# Mutating a minibinder against a Bacteroides DUF6088 family protein

The target was a DUF6088 family protein from Bacteroides.

Target sequence: MGANSSYKAMYDIVEHAKEGTIFIPDDFTTCGTPDAVRSGLSRLCRNGKLCRFAKGIYYIPTYDKWDGTQREPSLDAIALKIAQRDNARVIPTGAYALNKLGLSTQSGGKE

Starting binder sequence: MPVTIKIKNVYERTANGDRWFIVEAETPFGDMIAELKLPAEDDEEFTEEDLREFLRILLILIRIHVRQLQQQ

Predicted structure:
Amino acid sequence: MGANSSYKAMYDIVEHAKEGTIFIPDDFTTCGTPDAVRSGLSRLCRNGKLCRFAKGIYYIPTYDKWDGTQREPSLDAIALKIAQRDNARVIPTGAYALNKLGLSTQSGGKE
Amino acid sequence: MPVTIKIKNVYERTANGDRWFIVEAETPFGDMIAELKLPAEDDEEFTEEDLREFLRILLILIRIHVRQLQQQ
Repeated sequence: MGANSSYKAMYDIVEHAKEGTIFIPDDFTTCGTPDAVRSGLSRLCRNGKLCRFAKGIYYIPTYDKWDGTQREPSLDAIALKIAQRDNARVIPTGAYALNKLGLSTQSGGKE
Repeated sequence: MPVTIKIKNVYERTANGDRWFIVEAETPFGDMIAELKLPAEDDEEFTEEDLREFLRILLILIRIHVRQLQQQ
């Protein structure tokens, strides 16, 4: 699949998403290789379809109607999005951490 | 009710070929580790600003988790 086909697939996903939707590269794994996805995200940013919050975290901009300033998603929304994609997690330590890691009497993933 | 979180350690580790940004924190419900998978490396390293944003994200996740435990 060529880079242009990957970009078109990514563009379609972003175009049908709501304003303020948060994206990470793992959202586009079906569109192409990691390099193609990275290039497509850069192109979407140049075209104004996405804004880069930080390396690897992007969003569809929304604009304040009154003053035209761009509104960023909240850190809460970004954190929940990344956790939903298993790119972030919280692991308690101690006895609880041992249970979650499967280091005691349970195999990992039983929870 | 306010959630008090004390950062104990911040570091990176590699697991199964992935790089993870790690925060260890003390919370009212015990110590916790929050992990963020760093995006695949290309020709750019992470800036200090990227790492600060990653830290903020992980602290938010810990706060969310603690709030859920408080509501049990």

All structures here, and all judgments of a mutation's effect on binding, were computed rather than measured.

## Round 1: E53N

Binder E53, on the helix, lay against target F53 and A54. Binding was computed to be tighter with E53N, and this variant became the incumbent.

N53 stayed against target F53 and hydrogen-bonded to its backbone, while binder D50 and F54 took up the contact with target A54. Binder I57 lost touch with target I82. A shorter, neutral amide probably suited this spot because it can donate a hydrogen bond, which a carboxylate cannot.

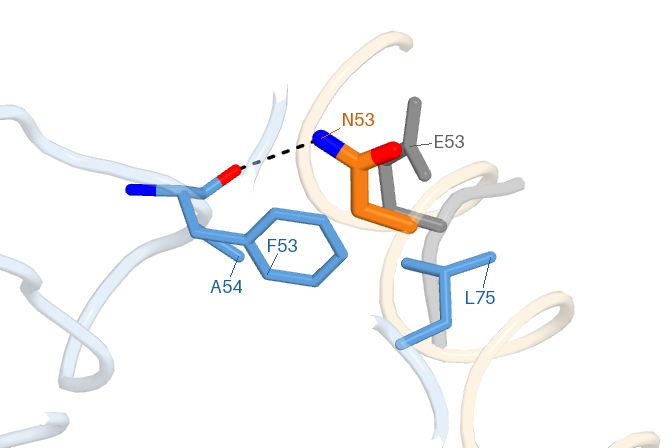
E53N beside target F53, A54 and L75, with the old side chain gray, the new one orange and target residues blue. These views use one predicted model apiece and draw its polar contacts as dashes; some don't hold up in repeat predictions, and the text doesn't count them.

## Round 2: E45R+D50Q+I57L

Binder E45, in a loop, only grazed target K55. On the helix, D50 formed a salt bridge with target R52, touched A54 and K55, and hydrogen-bonded to the K55 backbone. Binder I57 sat among target F53, L75, I78 and A79. As a result of these mutations, much of the predicted affinity was lost, and the incumbent stayed.

The variant could not be placed reliably on the target. Removing acids near target R52 and K55 may have hurt, as may reshaping the side chain at binder position 57, but the effects could not be separated.

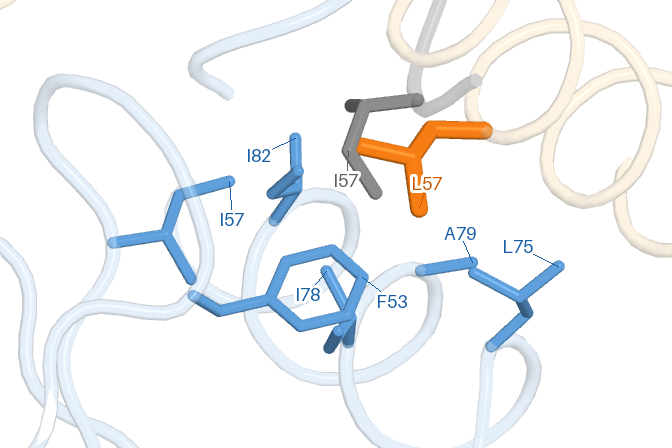
I57L among target F53, I57, L75, I78, A79 and I82.

## Round 3: D42P+D50H+L61E

Binder D42, in the loop, formed salt bridges with target R38 and K55. Binder D50 held target R52, A54 and K55, and binder L61 rested on target A79. For this variant, expected binding was far weaker than the incumbent's, and it was dropped.

No dependable complex emerged. Plausibly, the binder had both given up acids facing a basic patch and put a charge against a nonpolar one, though no single mutation could be blamed.

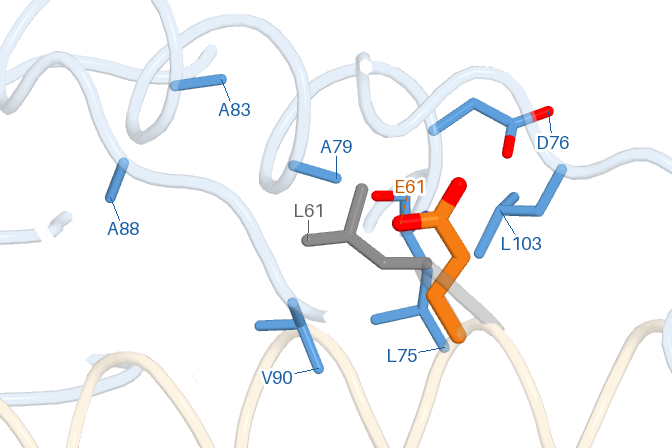
L61E with target L75, D76, A79, A83, A88, V90 and L103.

## Round 4: I57G

Binder I57 reached from the helix into the hydrophobic patch of target F53, L75, I78 and A79. The predicted change in binding for I57G was a large decrease, so isoleucine was kept.

The binding geometry became uncertain. Glycine would leave that patch uncovered and also tends to destabilize helices, and either effect could account for the loss.

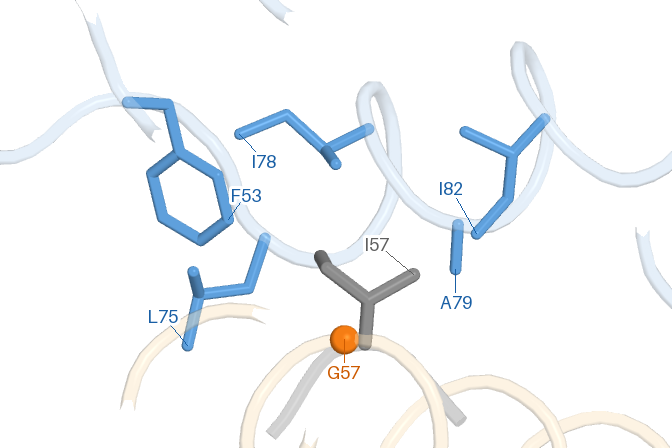
I57G facing target F53, L75, I78, A79 and I82.

## Round 5: I62D

Binder I62, further along the helix, made only glancing contact with target V90. When I62D was introduced, the modelled complex was far weaker, and the mutation was discarded.

There was no trustworthy pose to inspect, and so marginal a contact did not explain the result. The isoleucine may have supported the binder's own core, where a charged aspartate would be costly.

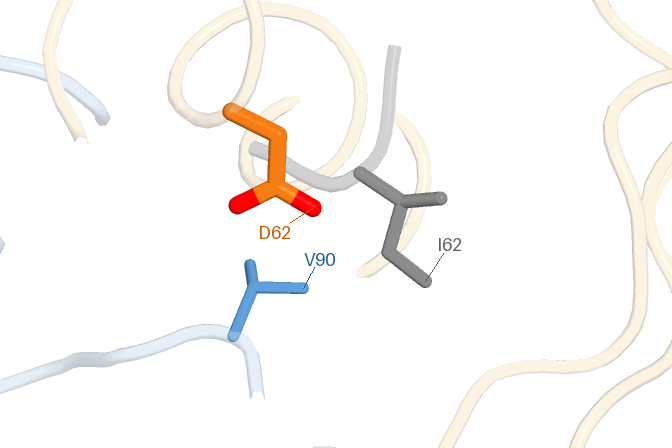
I62D near target V90, with the variant laid onto the earlier design's pose.

## Round 6: R13E+F54Y+I60T

Binder R13, on the first strand, sat close to the like charge of target R89. On the helix, F54 touched target A54 and I57, and binder I60 touched target L75, D76 and A79. The computation gave tighter binding for the combination, which became the incumbent, with E53N retained.

E13 hydrogen-bonded to target Y96. Y54 kept the ring's contacts and added a hydrogen bond to the target K55 backbone, while T60 kept the same partners as isoleucine. The binder's third strand also gained contacts, including a hydrogen bond from the M32 backbone to target T93, although binder I57 and L69 lost target L75 and Y96, respectively. The added hydroxyl, relief of repulsion, or a more polar neighbor for target D76 could each have helped; this round alone could not distinguish them.

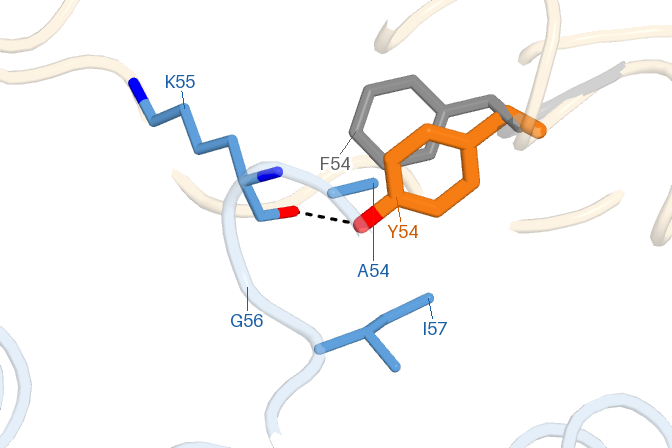
F54Y beside target A54, K55, G56 and I57.

## Round 7: M32F

Binder M32, on the third strand, lay against target V90, its backbone bonded to target T93. With M32F, predicted affinity was neither gained nor lost, and the incumbent stood.

F32 covered target V90 and P92, and binder L36 reached target I82, but the hydrogen bond disappeared. There seemed to be room for a larger hydrophobe, without much reward for it.

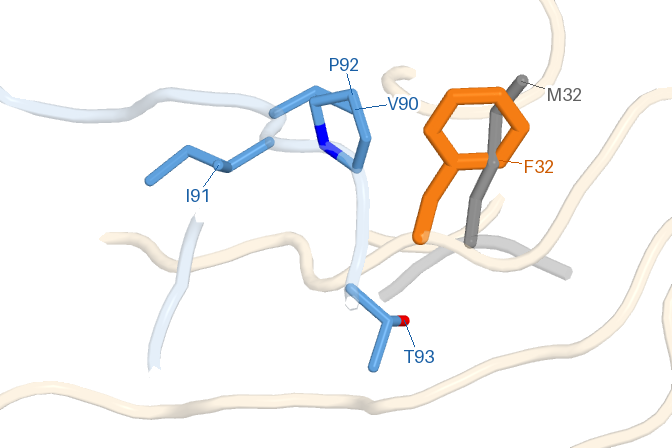
M32F alongside target V90, I91, P92 and T93.

## Round 8: E41D

Binder E41, in the loop, just brushed target K55. For E41D, expected binding was on par with the incumbent's, so it was not adopted.

D41 was equally peripheral, and shortening the acid presumably mattered little. The distant bond from binder M32 to target T93 dropped out, suggesting that it was marginal.

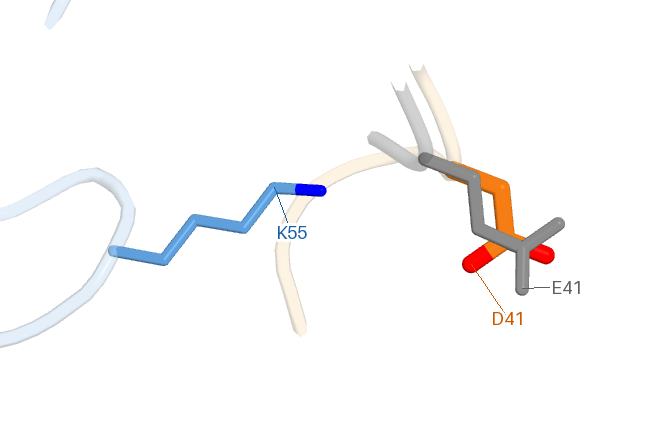
E41D near target K55.

## Round 9: F46P+I64R+R67E

Binder F46, in the loop, leaned on target K55. Late in the helix, I64 touched target D76 and L80, and binder R67 formed a salt bridge with that same D76. No real change in binding was predicted, and the incumbent remained.

P46 still touched target K55. E67 made no steady contact, but binder R64 and R63 now paired with target D76, and R64 still lay against target L80. The salt bridge had effectively moved along the helix, which may explain the even result. Binder E44 also lost its salt bridge to target R52.

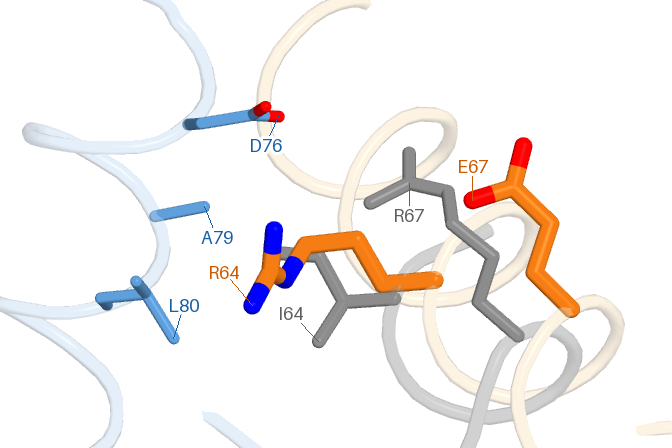
I64R+R67E with target D76, A79 and L80.

## Round 10: N16G

Binder N16 sat in a loop with no lasting target contact. When N16G was introduced, the modelled complex was about as tight as before, and asparagine stayed.

G16 likewise made no contact, and only the bond from binder M32 to target T93 was lost. This loop was probably too remote to matter.

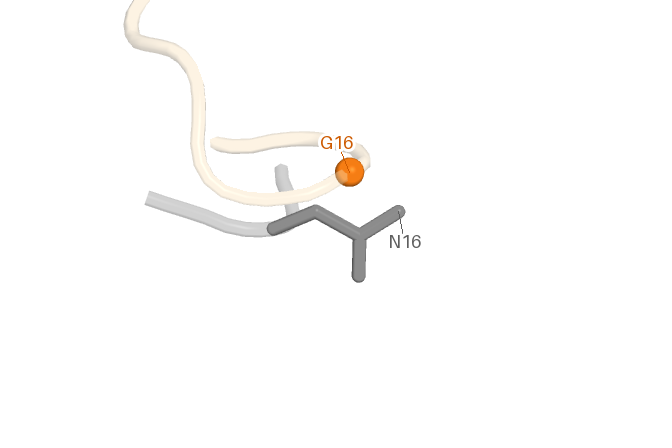
N16G, with the old binder laid onto the new pose and no target residue close enough to draw.

## Round 11: I22V+A40S+D43P

Binder I22, on the second strand, skimmed target Y96. In the binder's loop, A40 grazed target K55, and D43 had no stable partner. Computed binding was essentially unaltered, and none of these mutations was kept.

V22 and S40 made no steady contact, while P43 settled against target R38. The backbones of binder E41 and D42 gained hydrogen bonds to target R38 and K55, respectively, but salt bridges from binder D42 to target K55 and binder R67 to target D76 were lost. Gains and losses may have cancelled.

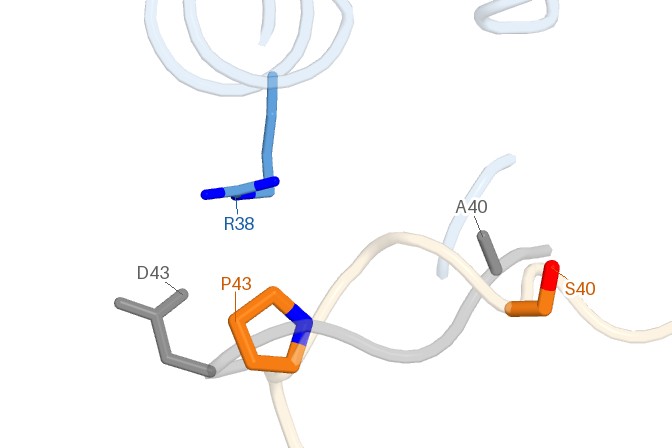
D43P+A40S near target R38.

## Round 12: L36N

Binder L36, on the third strand, touched target A88. L36N resulted in neither gain nor loss of predicted affinity, leaving the incumbent in place.

N36 still met target A88. Binder I57 gained target L75 and I82, and binder L61 gained target A83, while other contacts lapsed, including binder R67's salt bridge. Small adjustments of the helix may have offset the loss of leucine's nonpolar surface.

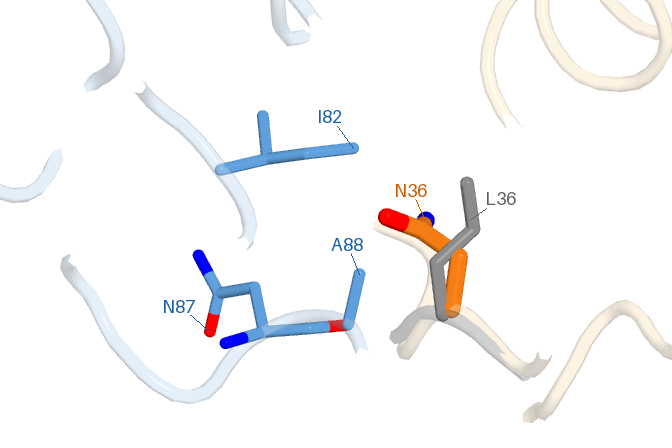
L36N beside target I82, N87 and A88.

## Round 13: E35D

Binder E35, on the third strand, paired backbone to backbone with target R89, lay against it and formed a salt bridge with it. The E35D variant was expected to bind about as well as the incumbent and was not carried forward.

D35 preserved all of this and added a side-chain hydrogen bond to the target R89 backbone, while binder K37 lost its packing against target N87. Apparently an acid of either length could serve.

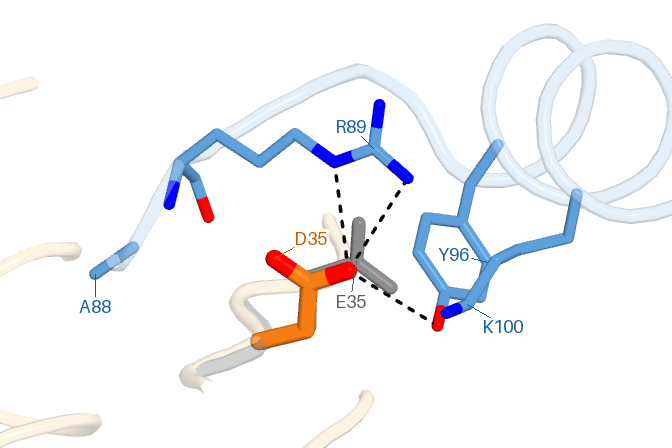
E35D with target A88, R89, Y96 and K100.

## Round 14: I57V

In the incumbent, binder I57 contacted target F53, I78 and A79. The predicted change in binding for I57V was negligible, and isoleucine stayed.

V57 kept target F53 and A79 but no longer reached I78, and binder M32's hydrogen bond lapsed again. Set beside the glycine result, this suggested that a smaller branched hydrophobe was sufficient, whereas removing the side chain went too far.

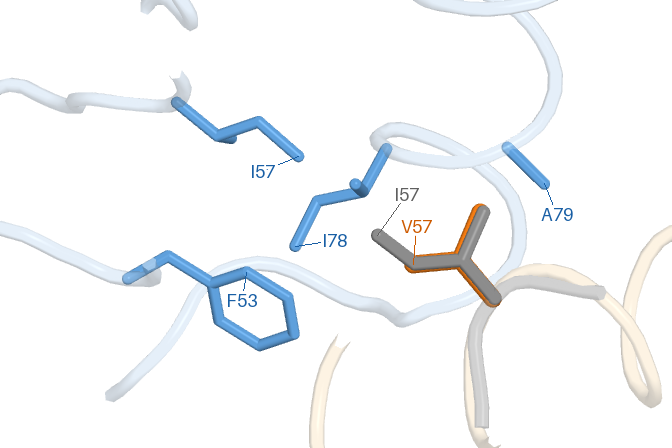
I57V among target F53, I57, I78 and A79.

## Round 15: E13R

Binder E13 hydrogen-bonded to target Y96, and E13R restored the starting residue. With arginine reintroduced, the modelled complex was no different in strength, so the incumbent kept E13.

R13 had no steady target contact, and binder M32's bond to target T93 was absent. Because this reversal isolated position 13, the gain in round 6 probably came from F54Y, I60T or both.

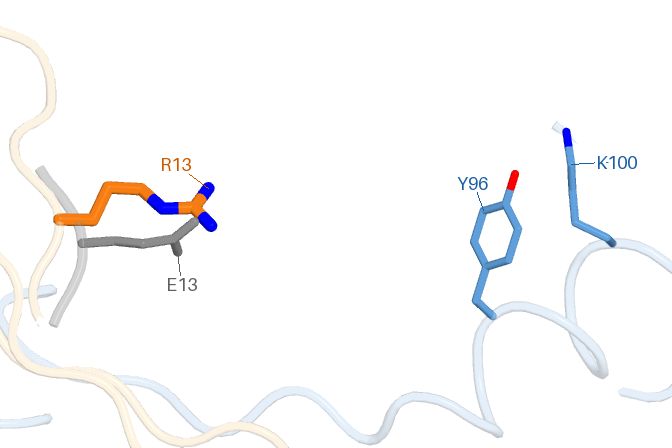
E13R near target Y96 and K100.

## Round 16: I64M

Binder I64 lay against target D76 and L80. Binding was computed to be much the same for I64M, and the incumbent held.

M64 kept only target L80. Isoleucine, methionine and the earlier arginine all reached that leucine, so an aliphatic stretch of side chain may have been enough here.

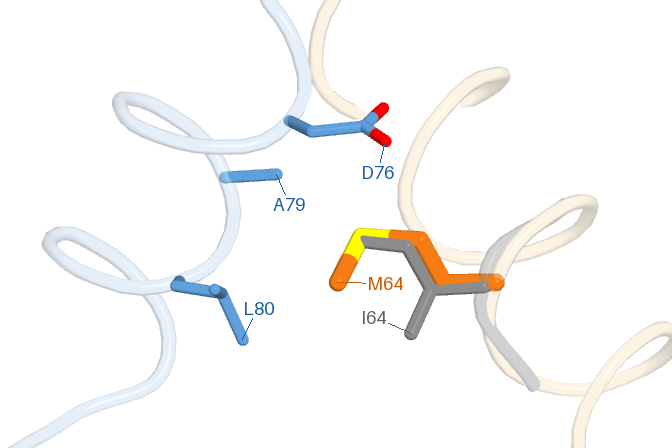
I64M beside target D76, A79 and L80.

## Round 17: A15S

Binder A15, on the first strand, had no persistent contact with the target. Predicted affinity neither rose nor fell as a result of A15S, and alanine was retained.

S15 found no target partner either, which probably explains why the extra hydroxyl made no difference.

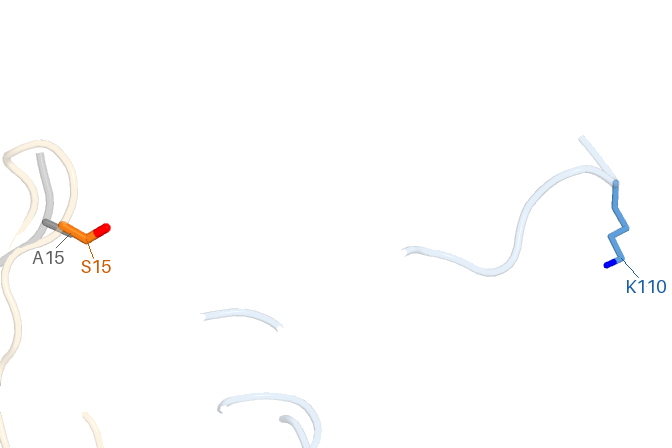
A15S with target K110.

## Round 18: D42V+F46W+D50L

Binder D42 formed salt bridges with target R38 and K55, and binder F46 rested on that lysine. Binder D50 paired with target R52, touched A54 and K55, and bonded to the K55 backbone. For this variant, expected binding was far weaker than the incumbent's, and it was rejected.

V42 and L50 still touched target K55, but the aspartates' polar interactions were gone. W46 made no steady contact, and binder E44 lost its backbone hydrogen bond to target K55. Nonpolar contact apparently could not replace charge pairing on this basic surface. Every variant that replaced D50 fared badly, although D50 was never mutated alone.

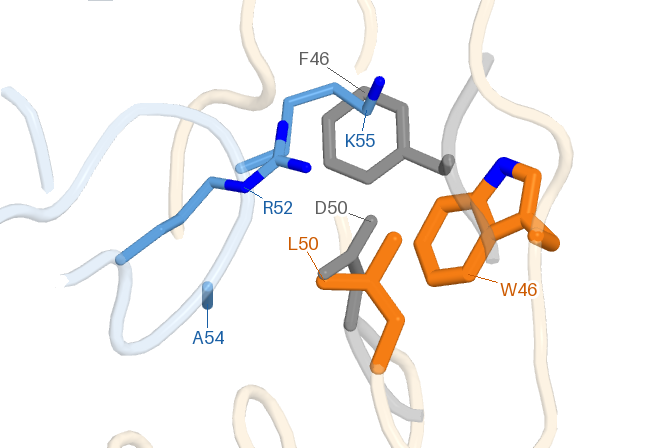
D50L+F46W beside target R52, A54 and K55.

## Round 19: I22N+A34W+R67Y

Binder I22 lightly touched target Y96, binder A34 on the third strand grazed target R89 and V90, and binder R67 paired with target D76. The prediction showed no appreciable change in binding, and the incumbent stayed.

W34 lay against target V90, while N22 and Y67 had no steady partners. Binder W20 reached target R89, binder E35 shifted its packing to target I91, and binder L36 met target I82. The added packing may have balanced the lost salt bridge.

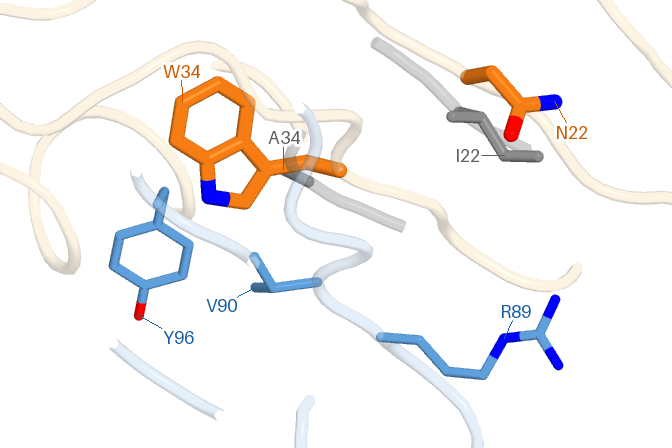
A34W+I22N with target R89, V90 and Y96.

## The final design

The best design was the one from round 6, R13E+E53N+F54Y+I60T relative to the start. It was predicted to bind far better than the starting binder, with a confidently modelled interface.

Final binder sequence: MPVTIKIKNVYEETANGDRWFIVEAETPFGDMIAELKLPAEDDEEFTEEDLRNYLRILLTLIRIHVRQLQQQ

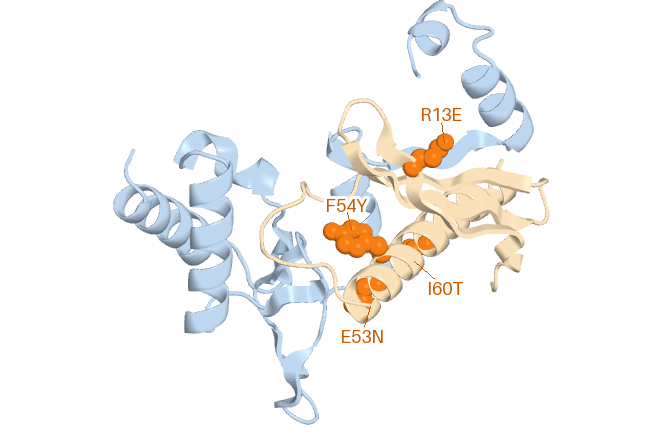
The whole final complex, with the target pale blue, the binder pale orange and side chains that differ from the start as orange spheres.

## What this target wants from a binder

The predictions favored a binder strand paired with the target's, with binder D31, I33, E35 and K37 bonded backbone to backbone to target T93, I91, R89 and N87, respectively. The substitutions tried along this strand were tolerated, probably because the main chain did much of the work.

On the binder helix, they favored a branched hydrophobe at 57, isoleucine or valine, against target F53 and A79, with binder L61 and I64 extending the nonpolar face. Asparagine at binder position 53, bonding to the target backbone, was the only improvement isolated by a single mutation. Binder Y54 and T60 came in together and could not be credited separately.

Facing target R38, R52 and K55, the favored design kept acids at binder positions 42, 44 and 50, although the case for D42 and D50 rested on combined mutations. The E44 and R67 salt bridges and the E13 hydrogen bond appeared dispensable. The predictions argued against stripping the acids from that basic patch, putting glycine at binder position 57, or placing aspartate at 62, where a hydrophobe seemed to matter despite hardly meeting the target.